Designing a nanobody against a bacterial transcriptional regulator

Target, a bacterial transcriptional regulator (possibly a single domain of it): MSIRCEVTIRLDKCALFFKALSDETRRKIIELLKKQEMCVSEIVDNFSMAQPSITHHLSILKNAGLVDCKKVGKQVYYFVDCCCLEDCCKEIMKRFEVNL

Starting nanobody, numbered sequentially along the chain: QVQLQESGGGLVQAGGSLRLSCAASGSISGFRFVDWDRQAPGKQRELVATISGRGRINYADSVKGRFTISRDNAKNTVYLQMNSLKPEDTAVYYCNALIRTSSGKLRDYWGQGTQVTVSS

Predicted complex (target, then binder):
């Protein structure tokens, strides 16, 4: 968990962030994890797809900085960690001269 | 700077109760996860209980029904209520936490441990 949001946000990092959110399944995973920390099996129970597919989606979300995980005993729990979201939104708004 | 401080350990007779506290000092936005671990002499450290920021609670089978983990967010403190204590509960109890600091970063923190001794 050592490199959560330690890197200065760049536009290519923001592209990964938005690409990760473009998929409907990944958006649904985010909505679940906003409500509760969940292990992979609990997430899988909400979908009609195999665990490797859910694990693949989770890896994309984690690489984009949208979720993180913690090992608790033998289980790995995922949760939302969008510490880079504000920085990405600010960078995009700055580039398009949007002031909200 | 964030620090964890454990308290509430001590000597108690079998069947008794103790309440451990784990308090975070410094500027924090909240706990994401707090674990209570324990380590008895000559044994491996084992997870006892966990509470998450969204309220997920897990217990080791050996303490289920006897121990209760809880949180007071106003005091940035997590508690472990230990009832019906047995000699095999004797160990150093450690508080470990994943804490969101006021800067928004998640970081791991470790307490120093508090001794619990249950006499027969």
């Amino acid at each position: 968990m050592s490199i959560r949001c330690e890197v200065t946000i760049r536009l290519d990092k923001c592209a990964l962030f938005f690409k990760a959110l473009s998929d409907e399944t990944r958006r649904k995973i985010i909505e679940l994890l906003k409500k509760q920390e969940m292990c992979v099996s609990e997430i899988v129970d909400n979908f009609s797809m195999a665990q490797p597919s859910i694990t693949h989606h989770l890896s994309i979300l984690k690489n984009a900085g949208l979720v993180d995980c913690k090992k608790v005993g033998k289980q790995v729990y995922y949760f939302v960690d969008c510490c880079c979201l504000e920085d990405c939104c600010k960078e995009i708004m700055k580039r398009f001269e949007v002031n909200l | 700077q964030v620090q964890l401080q454990e308290s509430g350990g001590g000597l108690v007779q079998a069947g008794g109760s103790l309440r451990l506290s784990c308090a975070a000092s410094g500027s924090i936005s909240g706990f994401r996860f707090v674990d209570w671990d324990r380590q008895a002499p000559g044994k491996q450290r084992e997870l006892v209980a966990t509470i998450s920021g969204r309220g997920r609670i897990n217990y080791a089978d050996s303490v289920k029904g006897r121990f209760t983990i809880s949180r007071d967010n106003a005091k940035n403190t997590v508690y472990l209520q230990m009832n019906s204590l047995k000699p095999e509960d004797t160990a150093v109890y450690y508080c470990n936490a994943l804490i969101r600091t006021s800067s928004g970063k998640l970081r791991d923190y470790w307490g120093q441990g508090t001794q619990v001794t249950v006499s027969s």

All structures and all gains or losses in binding described here are computational predictions, and none has been checked by experiment.

1. The R32→T mutant is expected to bind about as well as the starting nanobody, which serves as the baseline. In CDR1, R32 forms a salt bridge with target E37 and rests against target F79. Threonine keeps only the F79 contact, so this salt bridge appears dispensable. The baseline is unchanged.

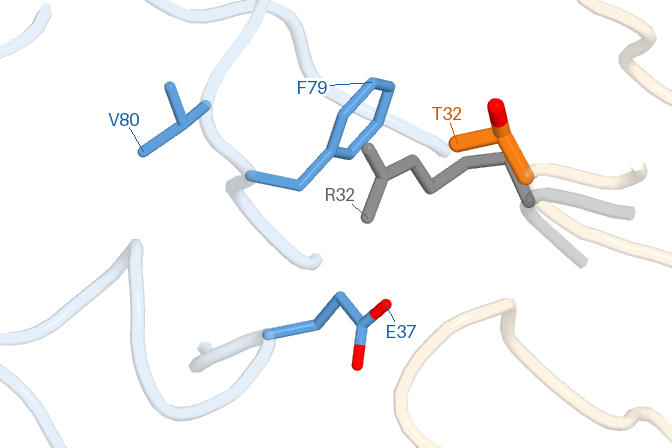
R32→T near target E37, F79 and V80, with the old side chain in gray, the new one in orange and target residues in blue. Here and below, any dashes link polar atoms that lie close in one sampled model; the text goes by what most predictions agree on, which may be fewer bonds.

2. D35→A is predicted to destabilize the complex. The CDR1 aspartate pairs with target K70, and alanine has no charge to offer in its place. The mutant cannot be positioned reliably on the target, so its contacts are uncertain, but the loss of this ion pair is a likely cause. D35 stays.

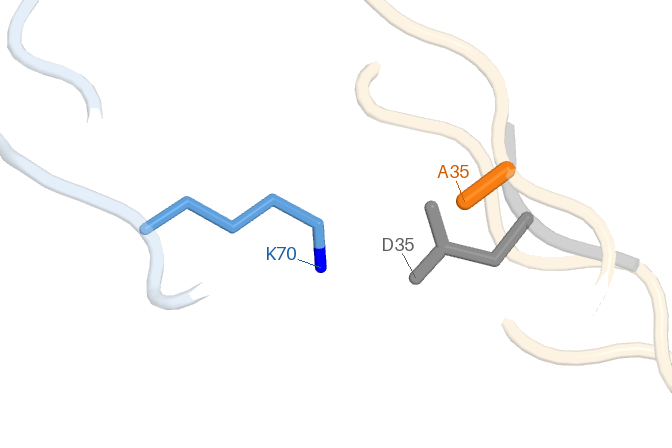
D35→A with target K70.

3. With D108→V, the nanobody is expected to be a weaker binder. This CDR3 aspartate has no consistent contact with the target in the baseline, and the mutant yields no trustworthy binding arrangement. The contacts therefore do not explain the result. The mutation is dropped.

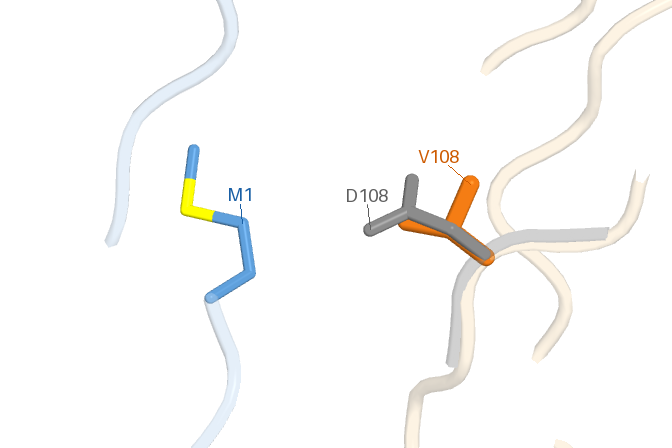
D108→V near target M1, with the mutant superimposed on the baseline pose.

4. N58→Y is predicted to stabilize the complex greatly. The CDR2 asparagine makes a hydrogen bond to target Y77, whereas tyrosine lies against target V72 and G73. The backbone of nanobody R54 also gains a hydrogen bond to target Q36. A valine beside a glycine offers a surface that a broad ring can cover, and burying it is probably worth more than the original polar contact. This mutant becomes the baseline.

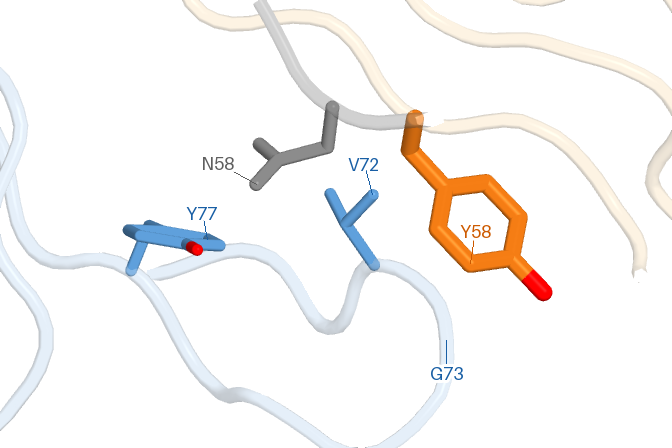
N58→Y with target V72, G73 and Y77.

5. Y58→S gives what is expected to be a weaker binder. Serine still touches target V72 and forms a hydrogen bond to the backbone of G73, but it covers much less surface. Elsewhere, nanobody R54 trades its contacts with target K34 and K35 for a hydrogen bond to Q36. Nanobody K105 gains a salt bridge to target E86, while nanobody R32 loses the one to E37. The new polar contacts seem a poor substitute for the ring, and Y58 is retained.

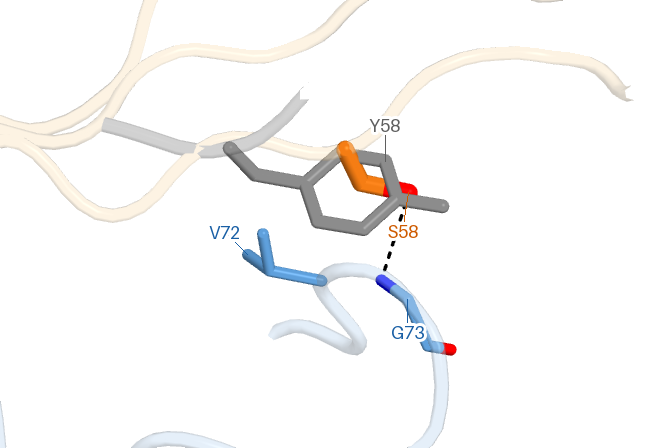
Y58→S with target V72 and G73.

6. K105→R is predicted to leave the stability of the complex essentially unchanged. The CDR3 lysine leans on target E6, while arginine only grazes target C5. The charge is conserved, and neither side chain appears to contribute much. The baseline keeps its lysine.

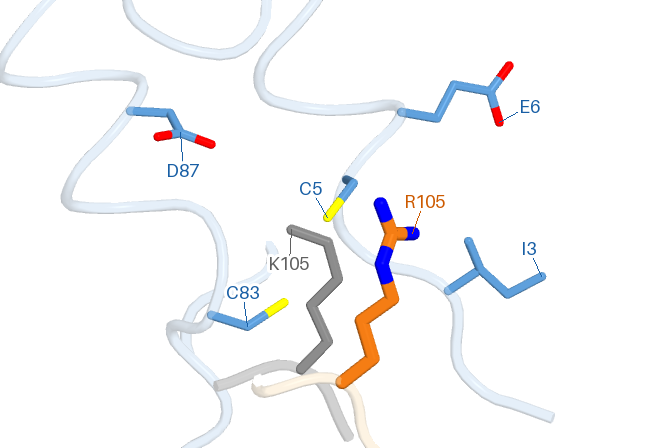
K105→R near target I3, C5, E6, C83 and D87.

7. The L98→V mutation is predicted to destabilize the complex. Leucine reaches from CDR3 to target R4 and F79, but valine, one carbon shorter, makes no lasting contact. The salt bridge from nanobody R32 to target E37 and the backbone hydrogen bond from nanobody R54 to target Q36 also disappear. Reach seems to matter here as well as nonpolar character, and L98 remains.

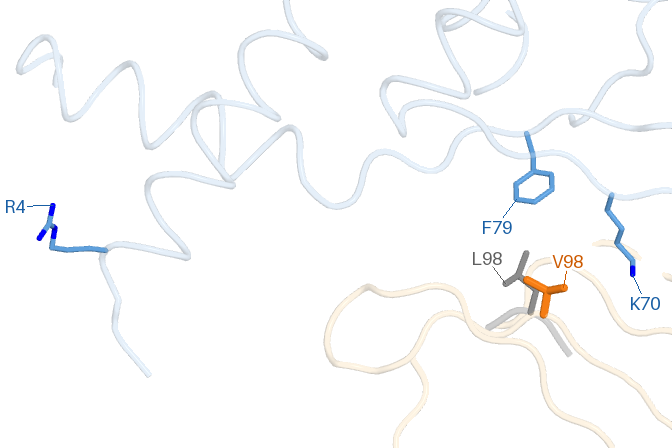
L98→V with target R4, K70 and F79.

8. The G53→K mutant is expected to be a stronger binder. Both residues form a hydrogen bond to target E37 through the CDR2 backbone, so the contacts do not account for the gain. Lysine might restrain a loop that glycine leaves flexible, or add favorable charge near the glutamate, but both ideas are conjecture. K53 joins Y58 in the new baseline.

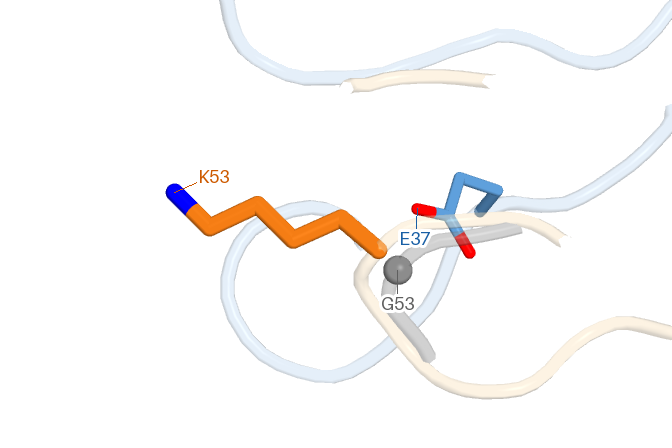
G53→K with target E37.

9. K53→V/Y58→E/L106→F is predicted to destabilize the complex severely. V53 loses the backbone hydrogen bond to target E37 and only brushes that residue. E58 gives up target V72 and G73 for a hydrogen bond to Y77. In CDR3, F106 keeps the leucine's contacts with target F79 and D81 and adds a backbone hydrogen bond to D81. The nanobody shifts, bringing its F33, L47 and N96 into contact with target Y77, G73 and K70, respectively. Removal of the Y58 ring is a plausible contributor, given mutant 5, but the three effects cannot be separated. None of the mutations is kept.

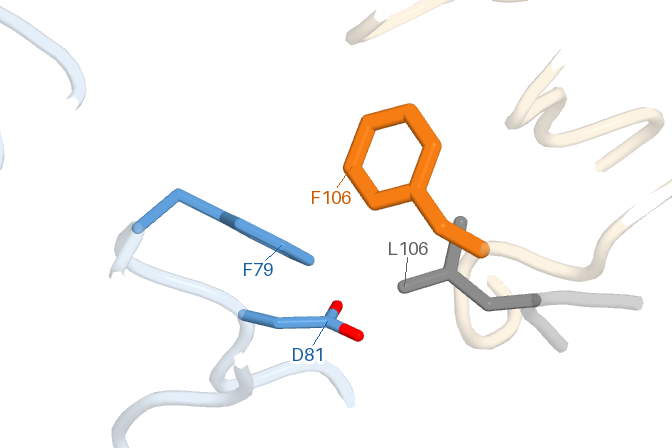
L106→F with target F79 and D81.

10. A much weaker binder is expected from T50→K. The small CDR2 threonine sits against target V72, and with lysine no dependable model of the complex emerges. A long, charged side chain probably fits poorly against this nonpolar residue. T50 is retained.

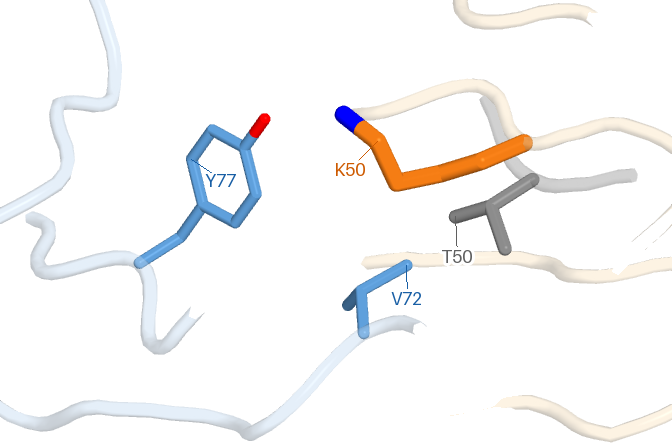
T50→K with target V72 and Y77.

11. Y58→G is predicted to destabilize the complex sharply. Without a side chain, position 58 makes only glancing contact with target V72 and G73. Nanobody R54 also loses its contact with target K35 and its backbone hydrogen bond to Q36. The penalty exceeds that for serine, which supports the idea that covering this surface is what counts. The baseline stands.

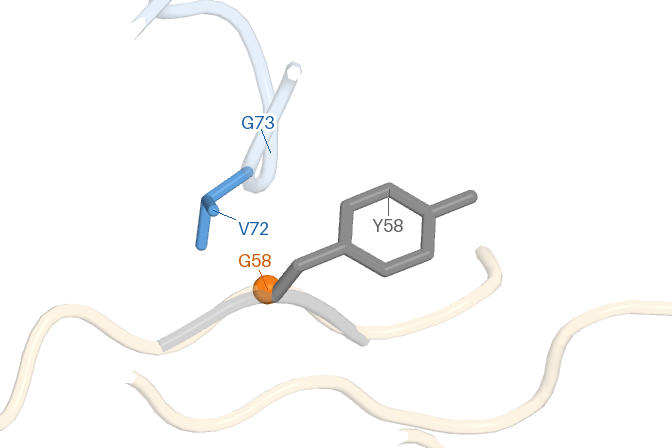
Y58→G with target V72 and G73, with the baseline nanobody superimposed on the mutant pose.

12. For R32→L/R54→F/S103→G, little change in binding is predicted. L32 stays against target F79 but cannot form the salt bridge to E37. F54 lies along target K35 and Q36 without the arginine's hydrogen bonds to K34, Q36 and E37. In CDR3, G103 skims target E86, where serine had no regular partner. Nanobody R56 gains a salt bridge to E37 as K53 loses its hydrogen bond there, and nanobody R100 exchanges its salt bridge with target D81 for a hydrogen bond to the V80 backbone. Gains and losses may offset one another, but the arginines at 32 and 54 do not seem essential. The baseline is unchanged.

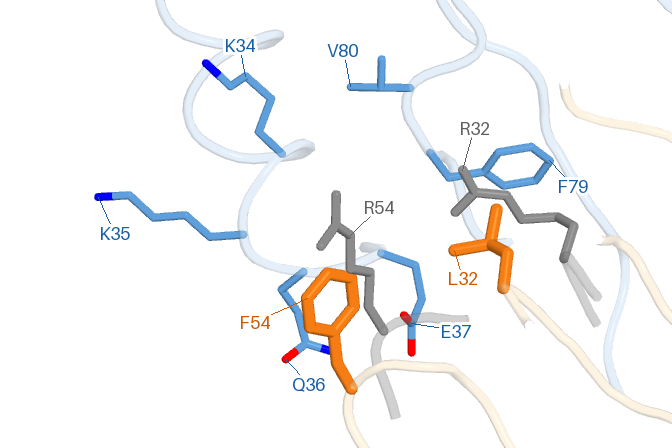
R54→F and R32→L with target K34, K35, Q36, E37, F79 and V80.

13. The S52→H mutant is expected to be a far weaker binder. Serine fits against target E37 and forms a hydrogen bond to it. Histidine touches E37 and Y77 but does not make that bond, and nearby R54 of the nanobody loses its contact with target K35 and its backbone hydrogen bond to Q36. The ring probably crowds a part of CDR2 that suits a small hydroxyl group. S52 stays.

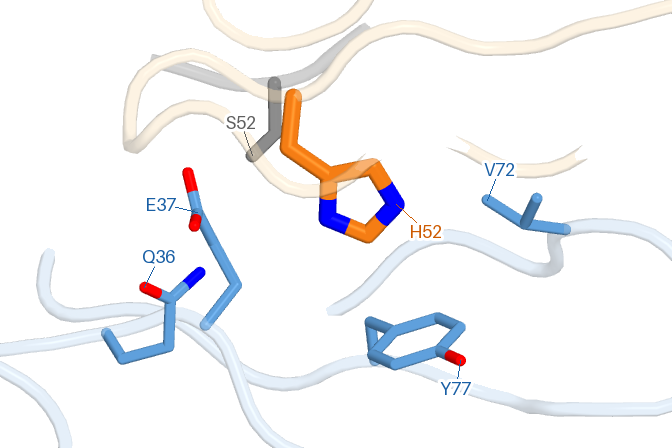
S52→H with target Q36, E37, V72 and Y77.

14. Together, R54→K/R56→Q/G104→R are predicted to destabilize the complex. K54 preserves the backbone hydrogen bonds to target Q36 and E37 but no longer engages K34 or K35. In the same loop, Q56 keeps the hydrogen bond to the E37 backbone and the contact with target Y77, and also touches Q36 and E37. Being neutral, it loses the salt bridge to target E42. In CDR3, R104 settles against target C83, which glycine scarcely reached. The missing salt bridge may matter, although this mutant does not isolate it. All three mutations are discarded.

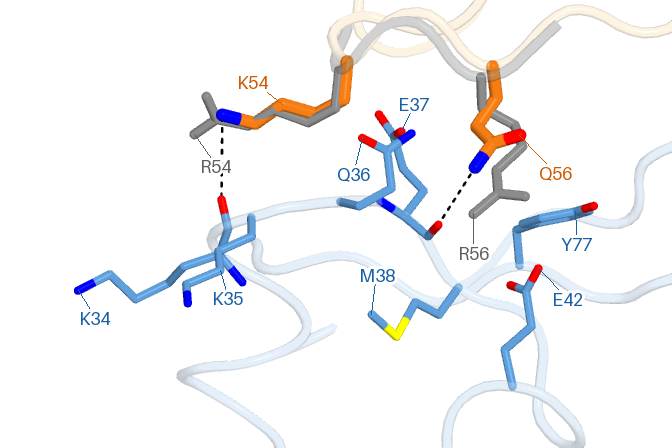
R54→K and R56→Q with target K34, K35, Q36, E37, M38, E42 and Y77.

15. R56→G/L98→W/K105→R is expected to produce a much weaker binder. Glycine removes a side chain that engages target E42, Y77 and the E37 backbone. Tryptophan adds considerable bulk where L98, in the current baseline, only lightly touches target F79. K105 has no persistent contact here, and its change to arginine was neutral in mutant 6. Suspicion therefore falls on the first two mutations, but the mutant has no reliable modelled pose to help distinguish them. The baseline is kept.

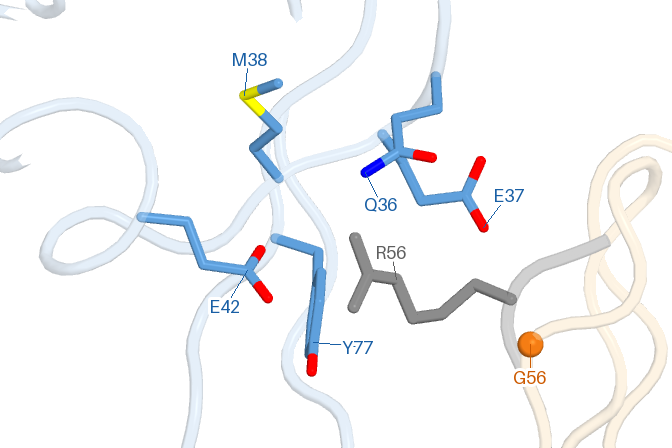
R56→G with target Q36, E37, M38, E42 and Y77.

16. T50→Y is predicted to destabilize the complex markedly. Tyrosine keeps the threonine's contact with target V72, and both rests against target Y77 and forms a hydrogen bond to it. Nanobody F33, D35 and N96 also gain contacts with target Y77, V72 and K70, respectively. However, nanobody Y58 comes away from V72 and G73, and R54 loses its backbone hydrogen bond to target Q36. Taken with the lysine result, this suggests that position 50 has little room, and that extra contacts cannot repay the displacement of a valuable neighbor. T50 remains.

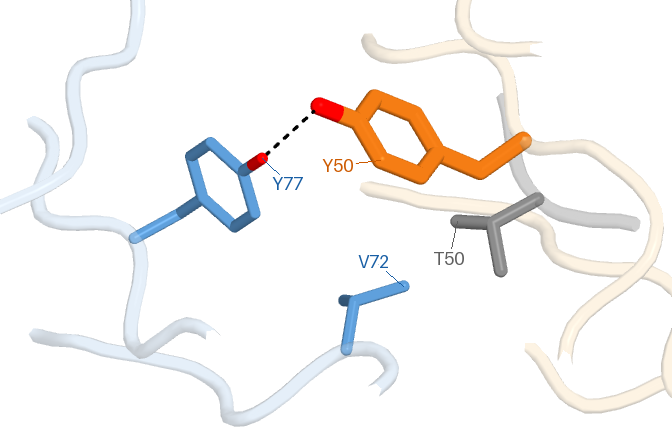
T50→Y with target V72 and Y77.

17. R54→L/K105→S/R107→G is expected to yield a stronger binder. L54 still lies along target K35, Q36 and E37 and keeps its backbone hydrogen bond to E37. Its bonds to K34 and Q36 are lost, as is the bond from nanobody K53 to E37. In CDR3, two residues without regular contacts are replaced: S105 forms a hydrogen bond to target E6, and G107 passes close to target S2, I3 and R4. Nanobody L106 and D108 now make backbone-to-backbone hydrogen bonds with target C5 and S2, respectively, and nanobody Y109 meets target M1. Smaller residues may let CDR3 lie alongside the target's N-terminal strand, though no single mutation can be credited. All three are carried forward.

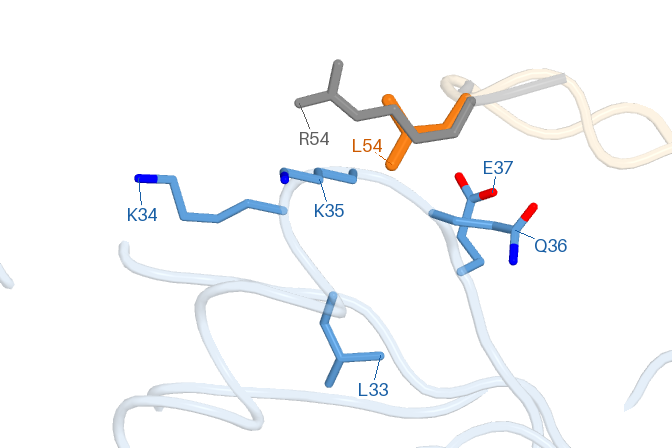
R54→L with target L33, K34, K35, Q36 and E37.

The best design overall is mutant 17, which carries G53→K/R54→L/N58→Y/K105→S/R107→G. Its interface is modelled with confidence, and it is expected to be a much stronger binder than the starting nanobody.

Final sequence: QVQLQESGGGLVQAGGSLRLSCAASGSISGFRFVDWDRQAPGKQRELVATISKLGRIYYADSVKGRFTISRDNAKNTVYLQMNSLKPEDTAVYYCNALIRTSSGSLGDYWGQGTQVTVSS

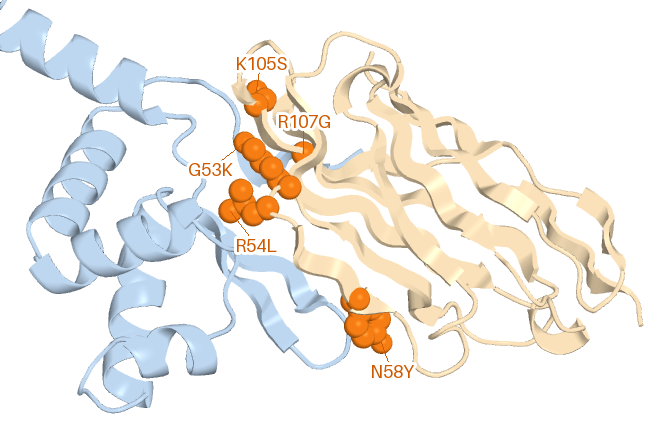
The final complex, with the target in pale blue, the nanobody in pale orange and the side chains that differ from the start as orange spheres.

The predictions favor a binder that covers the target surface around V72 and F79 and matches the polar groups at its edges. Target V72 and G73 are best served by a broad aromatic ring at nanobody position 58, with compact T50 and framework L47 also against V72. Nanobody F33 spans target E37, K70, V72 and F79, and leucines at 98 and 106 complete the cover of F79, although F33 and L106 are never varied alone.

Among the polar contacts, the predictions favor an acid at nanobody position 35 for target K70 and a small hydroxyl at 52 for target E37. Arginine at 56, facing target E42, also looks worth keeping, though the evidence comes only from combined mutants. Lysine is preferred to glycine at 53 for reasons that remain unclear. Position 32 can do without its charge, and 54 accepts leucine in the best design. That design also has small residues at 105 and 107, with the CDR3 backbone paired to target S2, R4 and C5.

The changes to avoid, according to the predictions, are bulky residues at nanobody positions 50 and 52, small ones at 58, shortening L98, and replacing D35 or D108 with a nonpolar residue. D108 has no consistent partner at the start, but forms a salt bridge with target R4 in the final model.